# Editing a minibinder against a transcriptional regulator

A loop phenylalanine is the most distinctive residue of this site on the target, a transcriptional regulator, possibly represented by just one domain. The binder is a helical protein of 94 residues. All structures and binding effects described here are computed rather than measured.

Target sequence: MHLDGYQYEVVEEFREGFNQETLEERYSDVLQKYDYIFGDWGYGQLRLRGFYEDKNPKATFDTKIGTIHDYILEFCNFGCAYFLIKKLGKIQVQPTPPVEVEEPPVEQNEESETK

Starting binder: MSVQDFIEILKKYKKLKDMEAAIKEVEEMAKQEVIDNGLSSENALRAYREALEVMKSLIRKFFSGELSLEESRKALRETRRKAHEEIQKDYRNQ

Modelled complex:
């Protein structure tokens, strides 16, 4: 799936917590820097939080992805729905193959039509 | 409620020396959470009710001095870990 110019994969989901529309409504570009985005529904509305890969130099003790289940137990309402998405990379835009090579045959079609 | 929320309740009511108020607040928060989270499956409601009874037991043990604050935190974390695993069976049965 796509978000803010990047491709993401849903890597964990509980109680069908993933919703693309609500994620897009709640998303802020301050989350773009993280390797993962975690979302939970524990307090009625979707809350989002970023995590880094454990080895990422930007990670602190409480933003390492290896601590996510400790985070869930400590800070999320019991039994709440949630999801975890992983950033895969930027969406690449490939140039469309040139169409003009095939358009010169239109010249032959036009000649057939006019005659 | 989160484990952190529970710990703050223990701190507050230990200072006020009012165990019954702590129990009441936990019960009211649990009632509101069922509403707010839309919990409706029998398994989820059972797990939630059982977790609530554990929380009330932990409050009594904390006020009696049987458990420290940190021991109470660890006990609730373990209870929630087990209950979460029970609820997940409903959503992993594919």
């Amino acid at each position: 799936m796509h978000l803010d110019g990047y491709q993401y994969e849903v890597v964990e989901e509980f109680r069908e917590g993933f919703n693309q529309e609500t994620l897009e409504e709640r998303y802020s570009d301050v989350l773009q820097k993280y390797d993962y985005i975690f979302g939970d529904w524990g307090y009625g509305q979707l809350r989002l939080r970023g995590f880094y890969e454990d080895k990422n130099p930007k990670a602190t003790f409480d933003t390492k992805i290896g601590t996510i289940h400790d985070y869930i137990l400590e800070f999320c309402n019991f039994g709440c729905a949630y999801f975890l998405i992983k950033k895969l990379g930027k969406i690449q835009v490939q140039p469309t193959p040139p169409v003009e090579v095939e358009e010169p045959p239109v010249e032959q079609n036009e000649e057939s039509e006019t005659k | 409620m989160s484990v952190q929320d529970f710990i703050e309740i223990l701190k507050k009511y230990k200072k006020l020396k009012d165990m019954e108020a702590a129990i009441k607040e936990v019960e009211e928060m649990a009632k509101q959470e069922v509403i707010d989270n839309g919990l409706s499956s029998e398994n989820a409601l059972r797990a939630y009710r059982e977790a609530l009874e554990v929380m009330k037991s932990l409050i009594r043990k904390f006020f009696s001095g049987e458990l420290s604050l940190e021991e109470s935190r660890k006990a609730l974390r373990e209870t929630r870990r087990k209950a979460h695993e029970e609820i997940q069976k409903d959503y992993r049965n594919q």

That phenylalanine, target F78, initially meets binder helices 3 and 4. Helix 4 also reaches target F14, Y82, D70 and E74, while the binder's N-terminus follows target residues 74 to 77. Each mutant is made from and compared with the reference, the best design so far. Edited residues always belong to the binder.

## M1R/D5A/E33D

M1 makes a backbone hydrogen bond to target N77, D5 bonds to target Y43, and E33 rests against N77. The mutant ranks lower. Its pose is too uncertain for contacts to explain why.

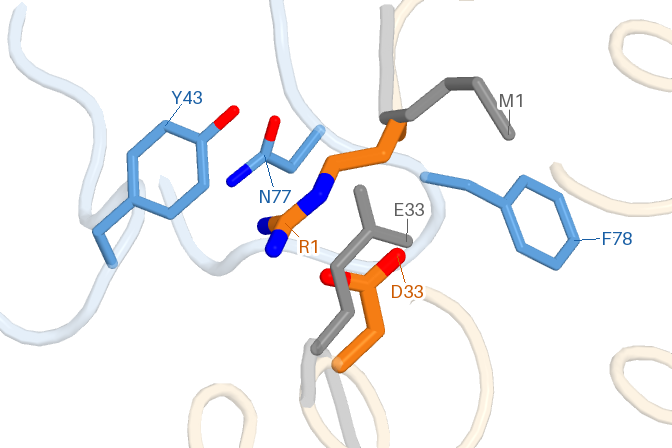
M1R and E33D near target Y43, N77 and F78, with old side chains gray, new ones orange and target residues blue. Dashes in these pictures mark polar contacts in a single prediction; the text counts only contacts that most of the models share.

## R80M/H84Y

In helix 4, R80 touches target F78 and bonds to the C76 backbone, while H84 meets target F14 and Y82. The pair is predicted to boost binding and enters the reference. M80 retains F78, and Y84 contacts target I72, F78 and Y82. More nonpolar coverage of F78 may help, though neither edit is isolated.

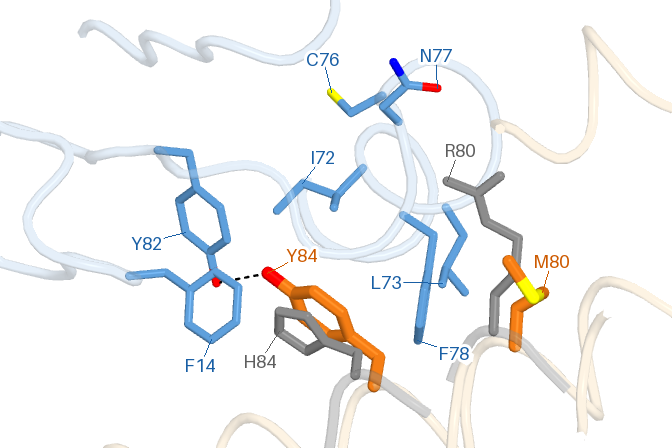
R80M and H84Y with target I72, F78 and Y82.

## M80R/I87M

M80 lies against target F78, and I87, further along helix 4, spans target F14 and F78. The ranking hardly moves, so the reference stays. Both replacements preserve those contacts, which may explain the tolerance.

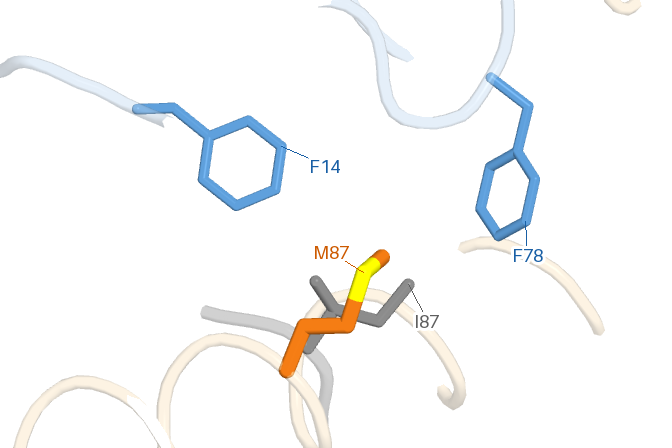
I87M beside target F14 and F78.

## Q88R/K89E

In helix 4, Q88 touches target F14 and bonds to Y82, whereas K89 has no steady partner. Predicted binding is about unchanged, and neither edit is kept. R88 forms a salt bridge with target E12 and a hydrogen bond to H69, perhaps only offsetting the lost Y82 bond.

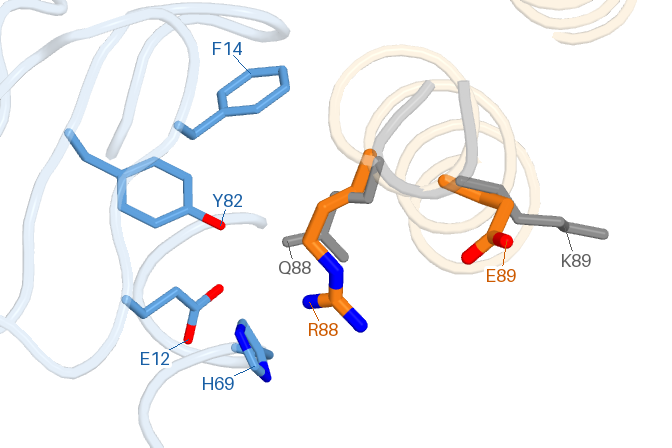
Q88R and K89E with target E12, F14, H69 and Y82.

## R77N/Y84I

R77 in helix 4 pairs with target E74, and Y84 contacts target I72, F78 and Y82. By the model, this mutant is less likely to bind. Binder N77 offers E74 only a neutral hydrogen bond, and I84 retains only F78. Either loss could be responsible.

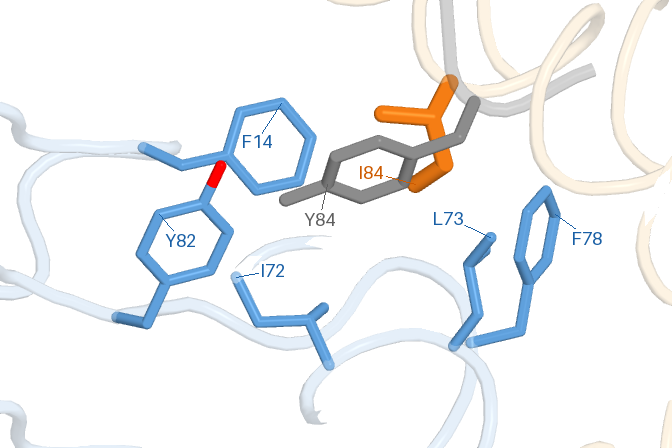
Y84I among target I72, F78 and Y82.

## E33N/N37Q

In helix 2, E33 leans on target N77, and the N37 backbone bonds to target R15. The mutant ranks far higher and becomes the reference. N33 hydrogen-bonds to target N77 and the F78 backbone, while the longer Q37 bonds to the target G42 backbone and touches C80. Neutral amides appear well suited to these loop backbones, though the edits' shares are unknown.

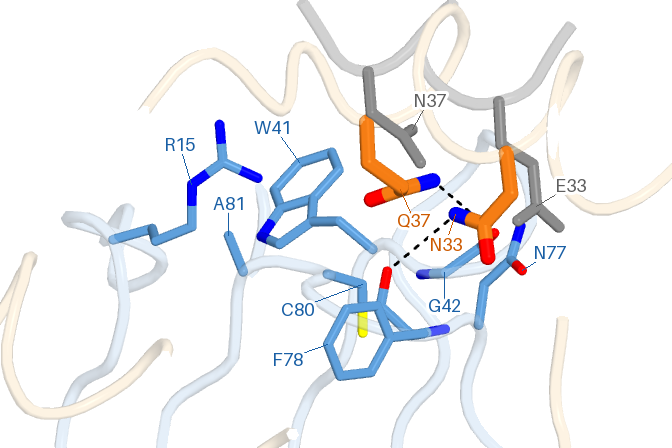
E33N and N37Q with target G42, N77, F78 and C80.

## Q37W/R73H

Q37 bonds to the target G42 backbone, and R73 in helix 4 forms a salt bridge with target E74. These edits are predicted to diminish binding. W37 spreads over target W41, G79 and their neighbors but loses the G42 bond, and H73 reduces the salt bridge to a hydrogen bond. Extra packing apparently cannot replace the polar interactions.

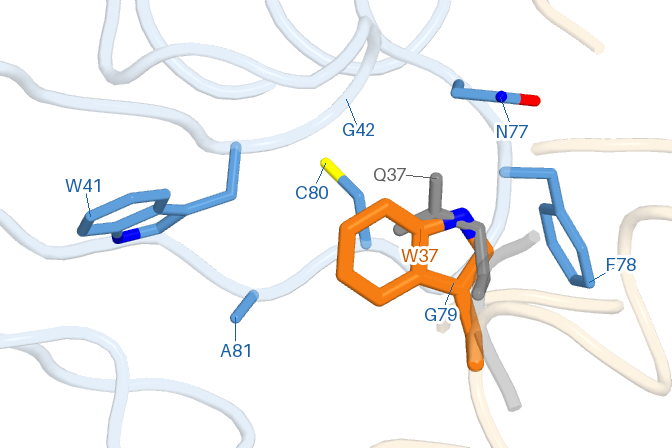
Q37W near target W41, G42, G79 and C80.

## Q4L/L39S/I87P

Q4 in helix 1 touches target F75, loop residue L39 covers target F78 and G79, and I87 meets target F14 and F78. The result ranks far lower. L4 preserves its contacts, but S39 and P87 lose theirs. Lost hydrophobic packing is a plausible cause, and proline may also distort helix 4.

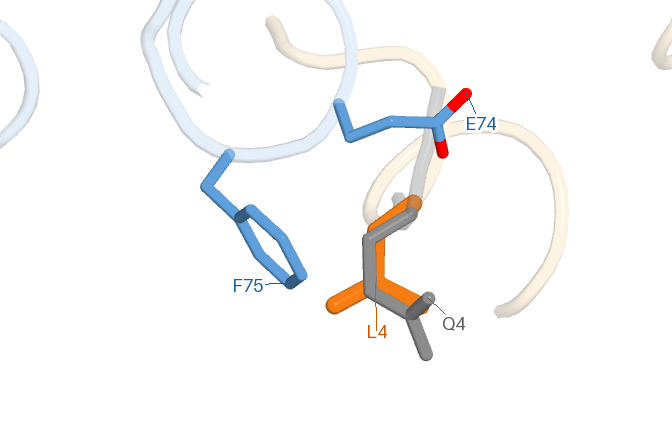
Q4L beside target E74 and F75.

## A44E/Q88V

A44 in helix 3 only grazes target F78, while Q88 meets target F14 and Y82. The mutant ranks about level and is not adopted. E44 gains a salt bridge to target R15 as V88 loses the Y82 bond, so the effects may cancel or both be small.

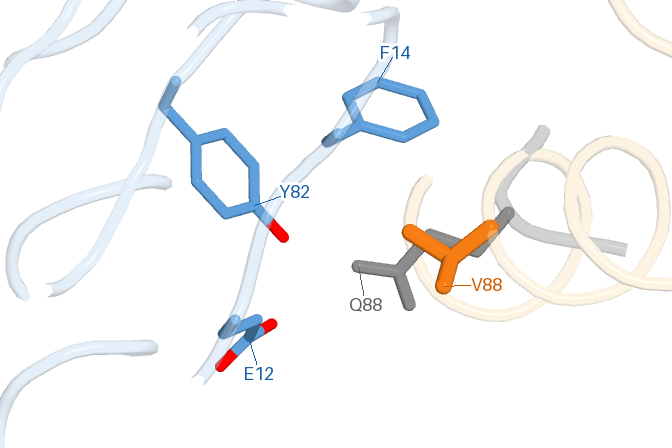
Q88V with target E12, F14 and Y82.

## G38I/R81L

The backbone of loop residue G38 bonds to target R15, and R81 in helix 4 rests on target L73. Binding is less likely, by the model. L81 still touches L73, but I38 loses R15, suggesting that the loop needs glycine's flexibility or small size.

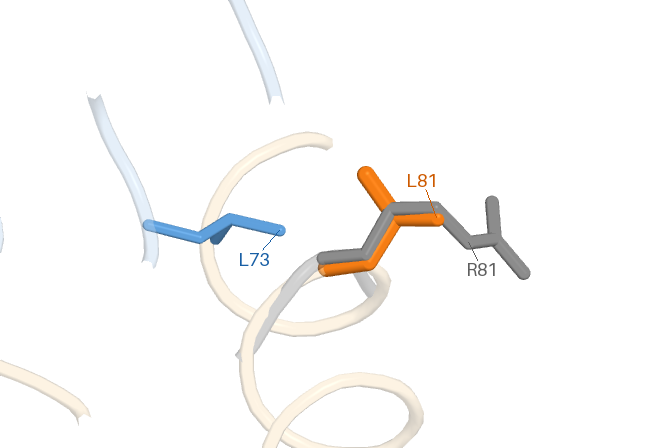
R81L beside target L73.

## D5Q/M80F

D5 in helix 1 bonds to target Y43, and M80 contacts target F78. Together the edits are predicted to diminish binding sharply. F80 retains F78, but both Q5 and binder S2 lose their bonds to Y43. A loosened N-terminus may be responsible, although F80 could contribute.

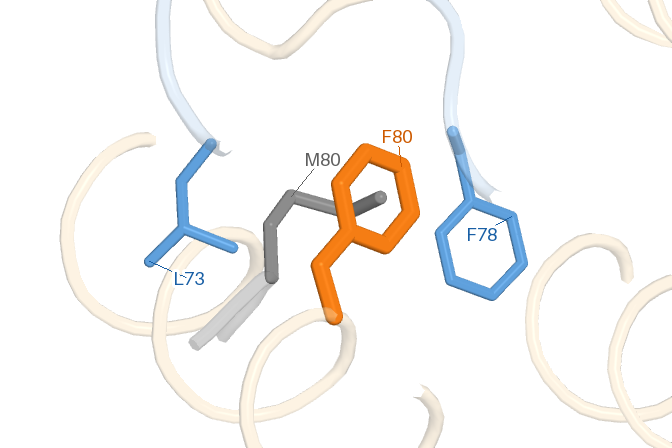
M80F near target L73 and F78.

## S2A/M80R

N-terminal S2 hydrogen-bonds to target Y43 and the E74 backbone, while M80 touches target F78. This mutant ranks far below the reference. A2 loses those bonds, and R80 keeps its contact. Since M80R is tolerated alongside I87M, the missing serine hydroxyl is the likelier cause.

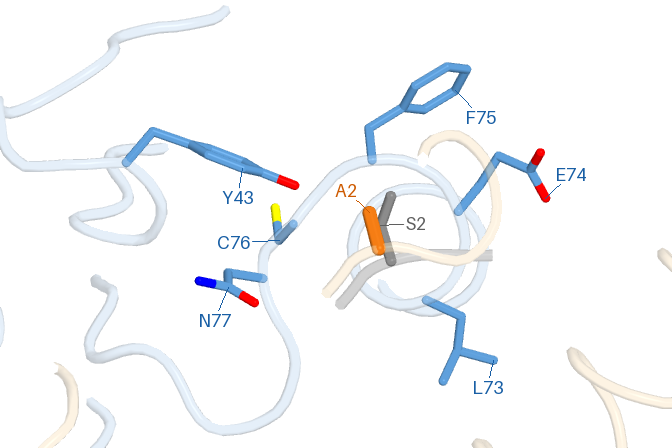
S2A with target Y43, E74, F75 and C76.

## A44D/R77E/Y84F

A44 skims target F78, R77 pairs with target E74, and Y84 now bonds to the target backbone at N77 and G79. The model makes this mutant far less likely to bind. D44 gains a salt bridge to target R15, but E77 puts negative charge beside E74, and F84 loses the backbone bonds. Repulsion probably contributes.

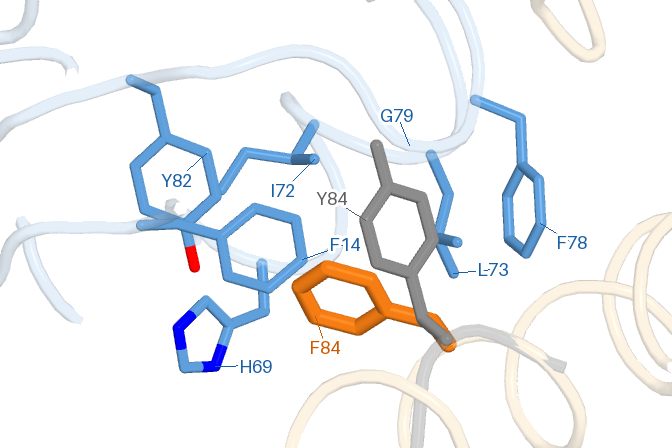
Y84F among target I72, L73, G79 and Y82.

## S2Y/R81M/I87M

S2 bonds to target Y43 and E74, R81 touches target L73, and I87 spans target F14 and F78. The combination ranks far lower. M81 keeps L73, but M87 loses F78. Y2 still bonds to Y43, yet binder Q4 and D5 lose their hydrogen bonds, suggesting that the ring crowds the N-terminus.

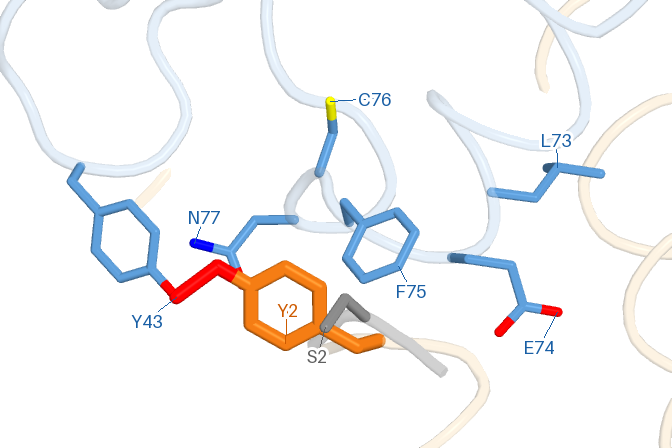
S2Y near target Y43, F75, C76 and N77.

## Q37N/L39F/Y48L

Q37 reaches target G42 and C80, while L39 and Y48, the latter in helix 3, flank target F78. The edits are predicted to diminish binding. The shorter N37 bonds to the F78 backbone instead of G42, F39 loses F78, and L48 retains it. A poorer fit at positions 37 and 39 seems plausible.

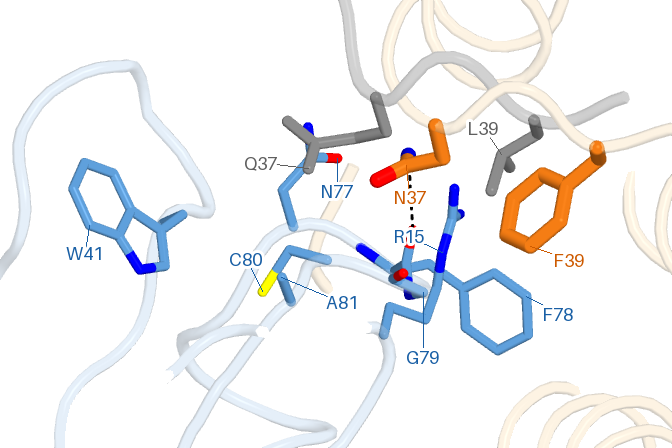
Q37N and L39F with target R15, F78 and G79.

## M1L/V3N/Q37W

M1 bonds to target N77, V3 in helix 1 lies against target L73 and E74, and Q37 bonds to target G42. This mutant is much less likely to bind, by the model. L1 and N3 keep their contacts, and N3 adds a bond to E74, but W37 again loses the G42 bond. The contacts do not readily explain so large a drop.

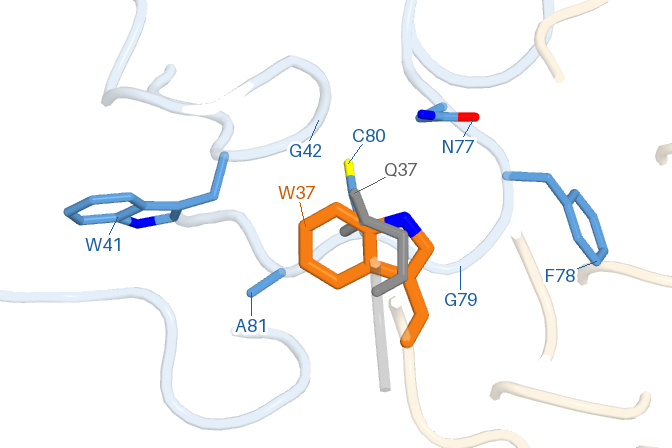
Q37W beside target W41, G42, G79 and C80.

## Y84K/I87M

Y84 contacts target I72, L73, F78 and G79, and I87 meets target F14 and F78. Predicted binding holds roughly steady, leaving the reference in place. K84 touches L73 and bonds to target Y82, while M87 adds G79. An aromatic ring at 84 thus appears dispensable in this combination.

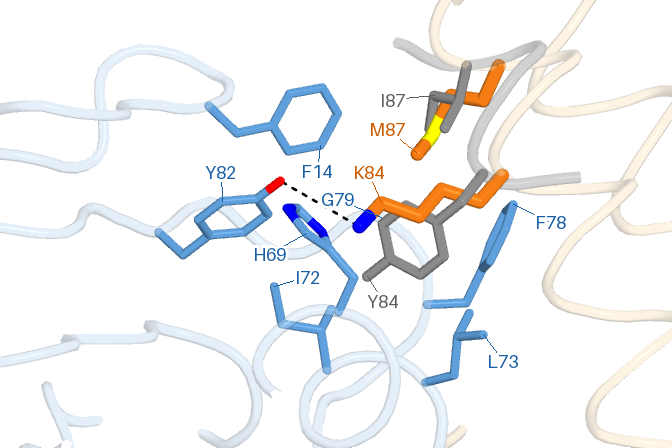
Y84K and I87M with target F14, L73, F78 and Y82.

## M1S/Q4K/Q37M

The backbones of M1 and Q4 bond to target N77 and E74, respectively, and the Q37 amide bonds to target G42. The mutant ranks lower. S1 and K4 preserve the backbone bonds, whereas M37 touches target G79 and C80 without bonding to G42. The missing amide is again the likely cost.

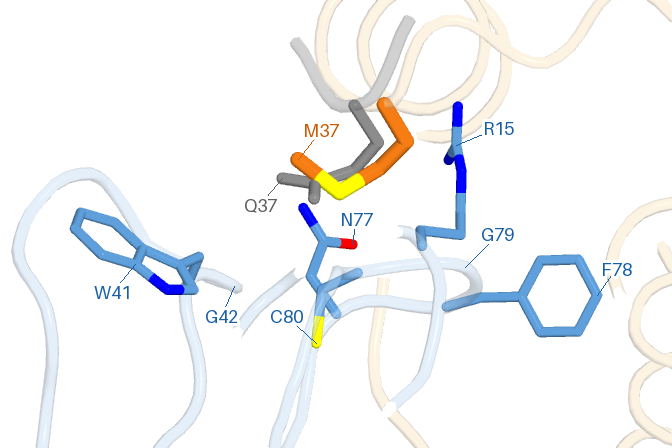
Q37M near target G42, G79 and C80.

## Y48A/M80Y/Y84H

Y48, M80 and Y84 all touch target F78. This combination is predicted to boost binding and becomes the reference. A48 and Y80 both contact F78, while H84 returns to target F14 and Y82. Shrinking position 48 may make room for a ring at 80, although no edit is isolated. Binder S2 also exchanges its bonds to target Y43 and E74 for a backbone bond to N77.

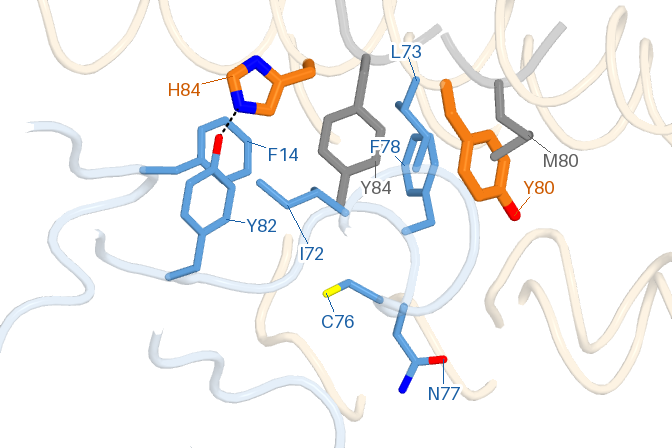
M80Y and Y84H with target F14, F78 and Y82.

## What the target wants

The best design carries E33N/N37Q/Y48A/R80M followed by M80Y, with histidine restored at 84. It ranks far higher than the start, and its predicted interface is confident.

Final binder: MSVQDFIEILKKYKKLKDMEAAIKEVEEMAKQNVIDQGLSSENALRAAREALEVMKSLIRKFFSGELSLEESRKALRETYRKAHEEIQKDYRNQ

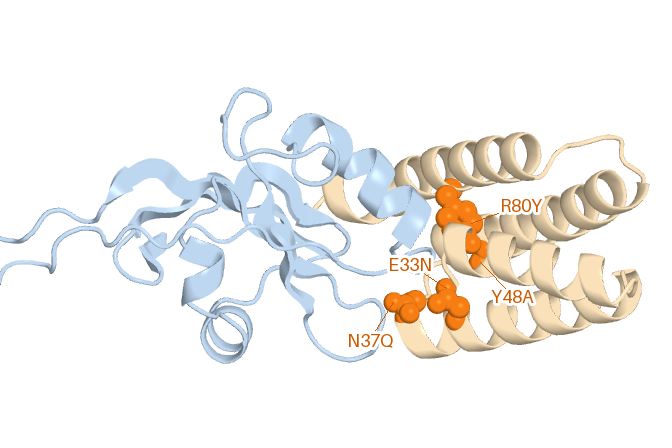
The final complex, with the target pale blue, the binder pale orange and side chains that differ from the start as orange spheres.

The predictions favor surrounding target F78 with nonpolar surface, supplied by binder L39, Y80 and I87 together with alanines at 48, 51 and 83. Methionine can serve at 87 in some combinations. Position 84 accommodates histidine, tyrosine or lysine, all capable of hydrogen bonding, and position 88 appears tolerant.

Around this center, they favor neutral amides facing the target's loop backbone: asparagine at binder position 33 and glutamine at 37, followed by glycine at 38. Binder arginines 73 and 77 complement the acidic patch of target D70 and E74, and a small serine at position 2 suits the closely fitting N-terminus.

The changes to avoid, all inferred from combined edits, are negative charge at 77, proline at 87, alanine or a bulky ring at 2, and replacements within binder residues 37 to 39. Added contacts alone do not reliably improve predicted binding.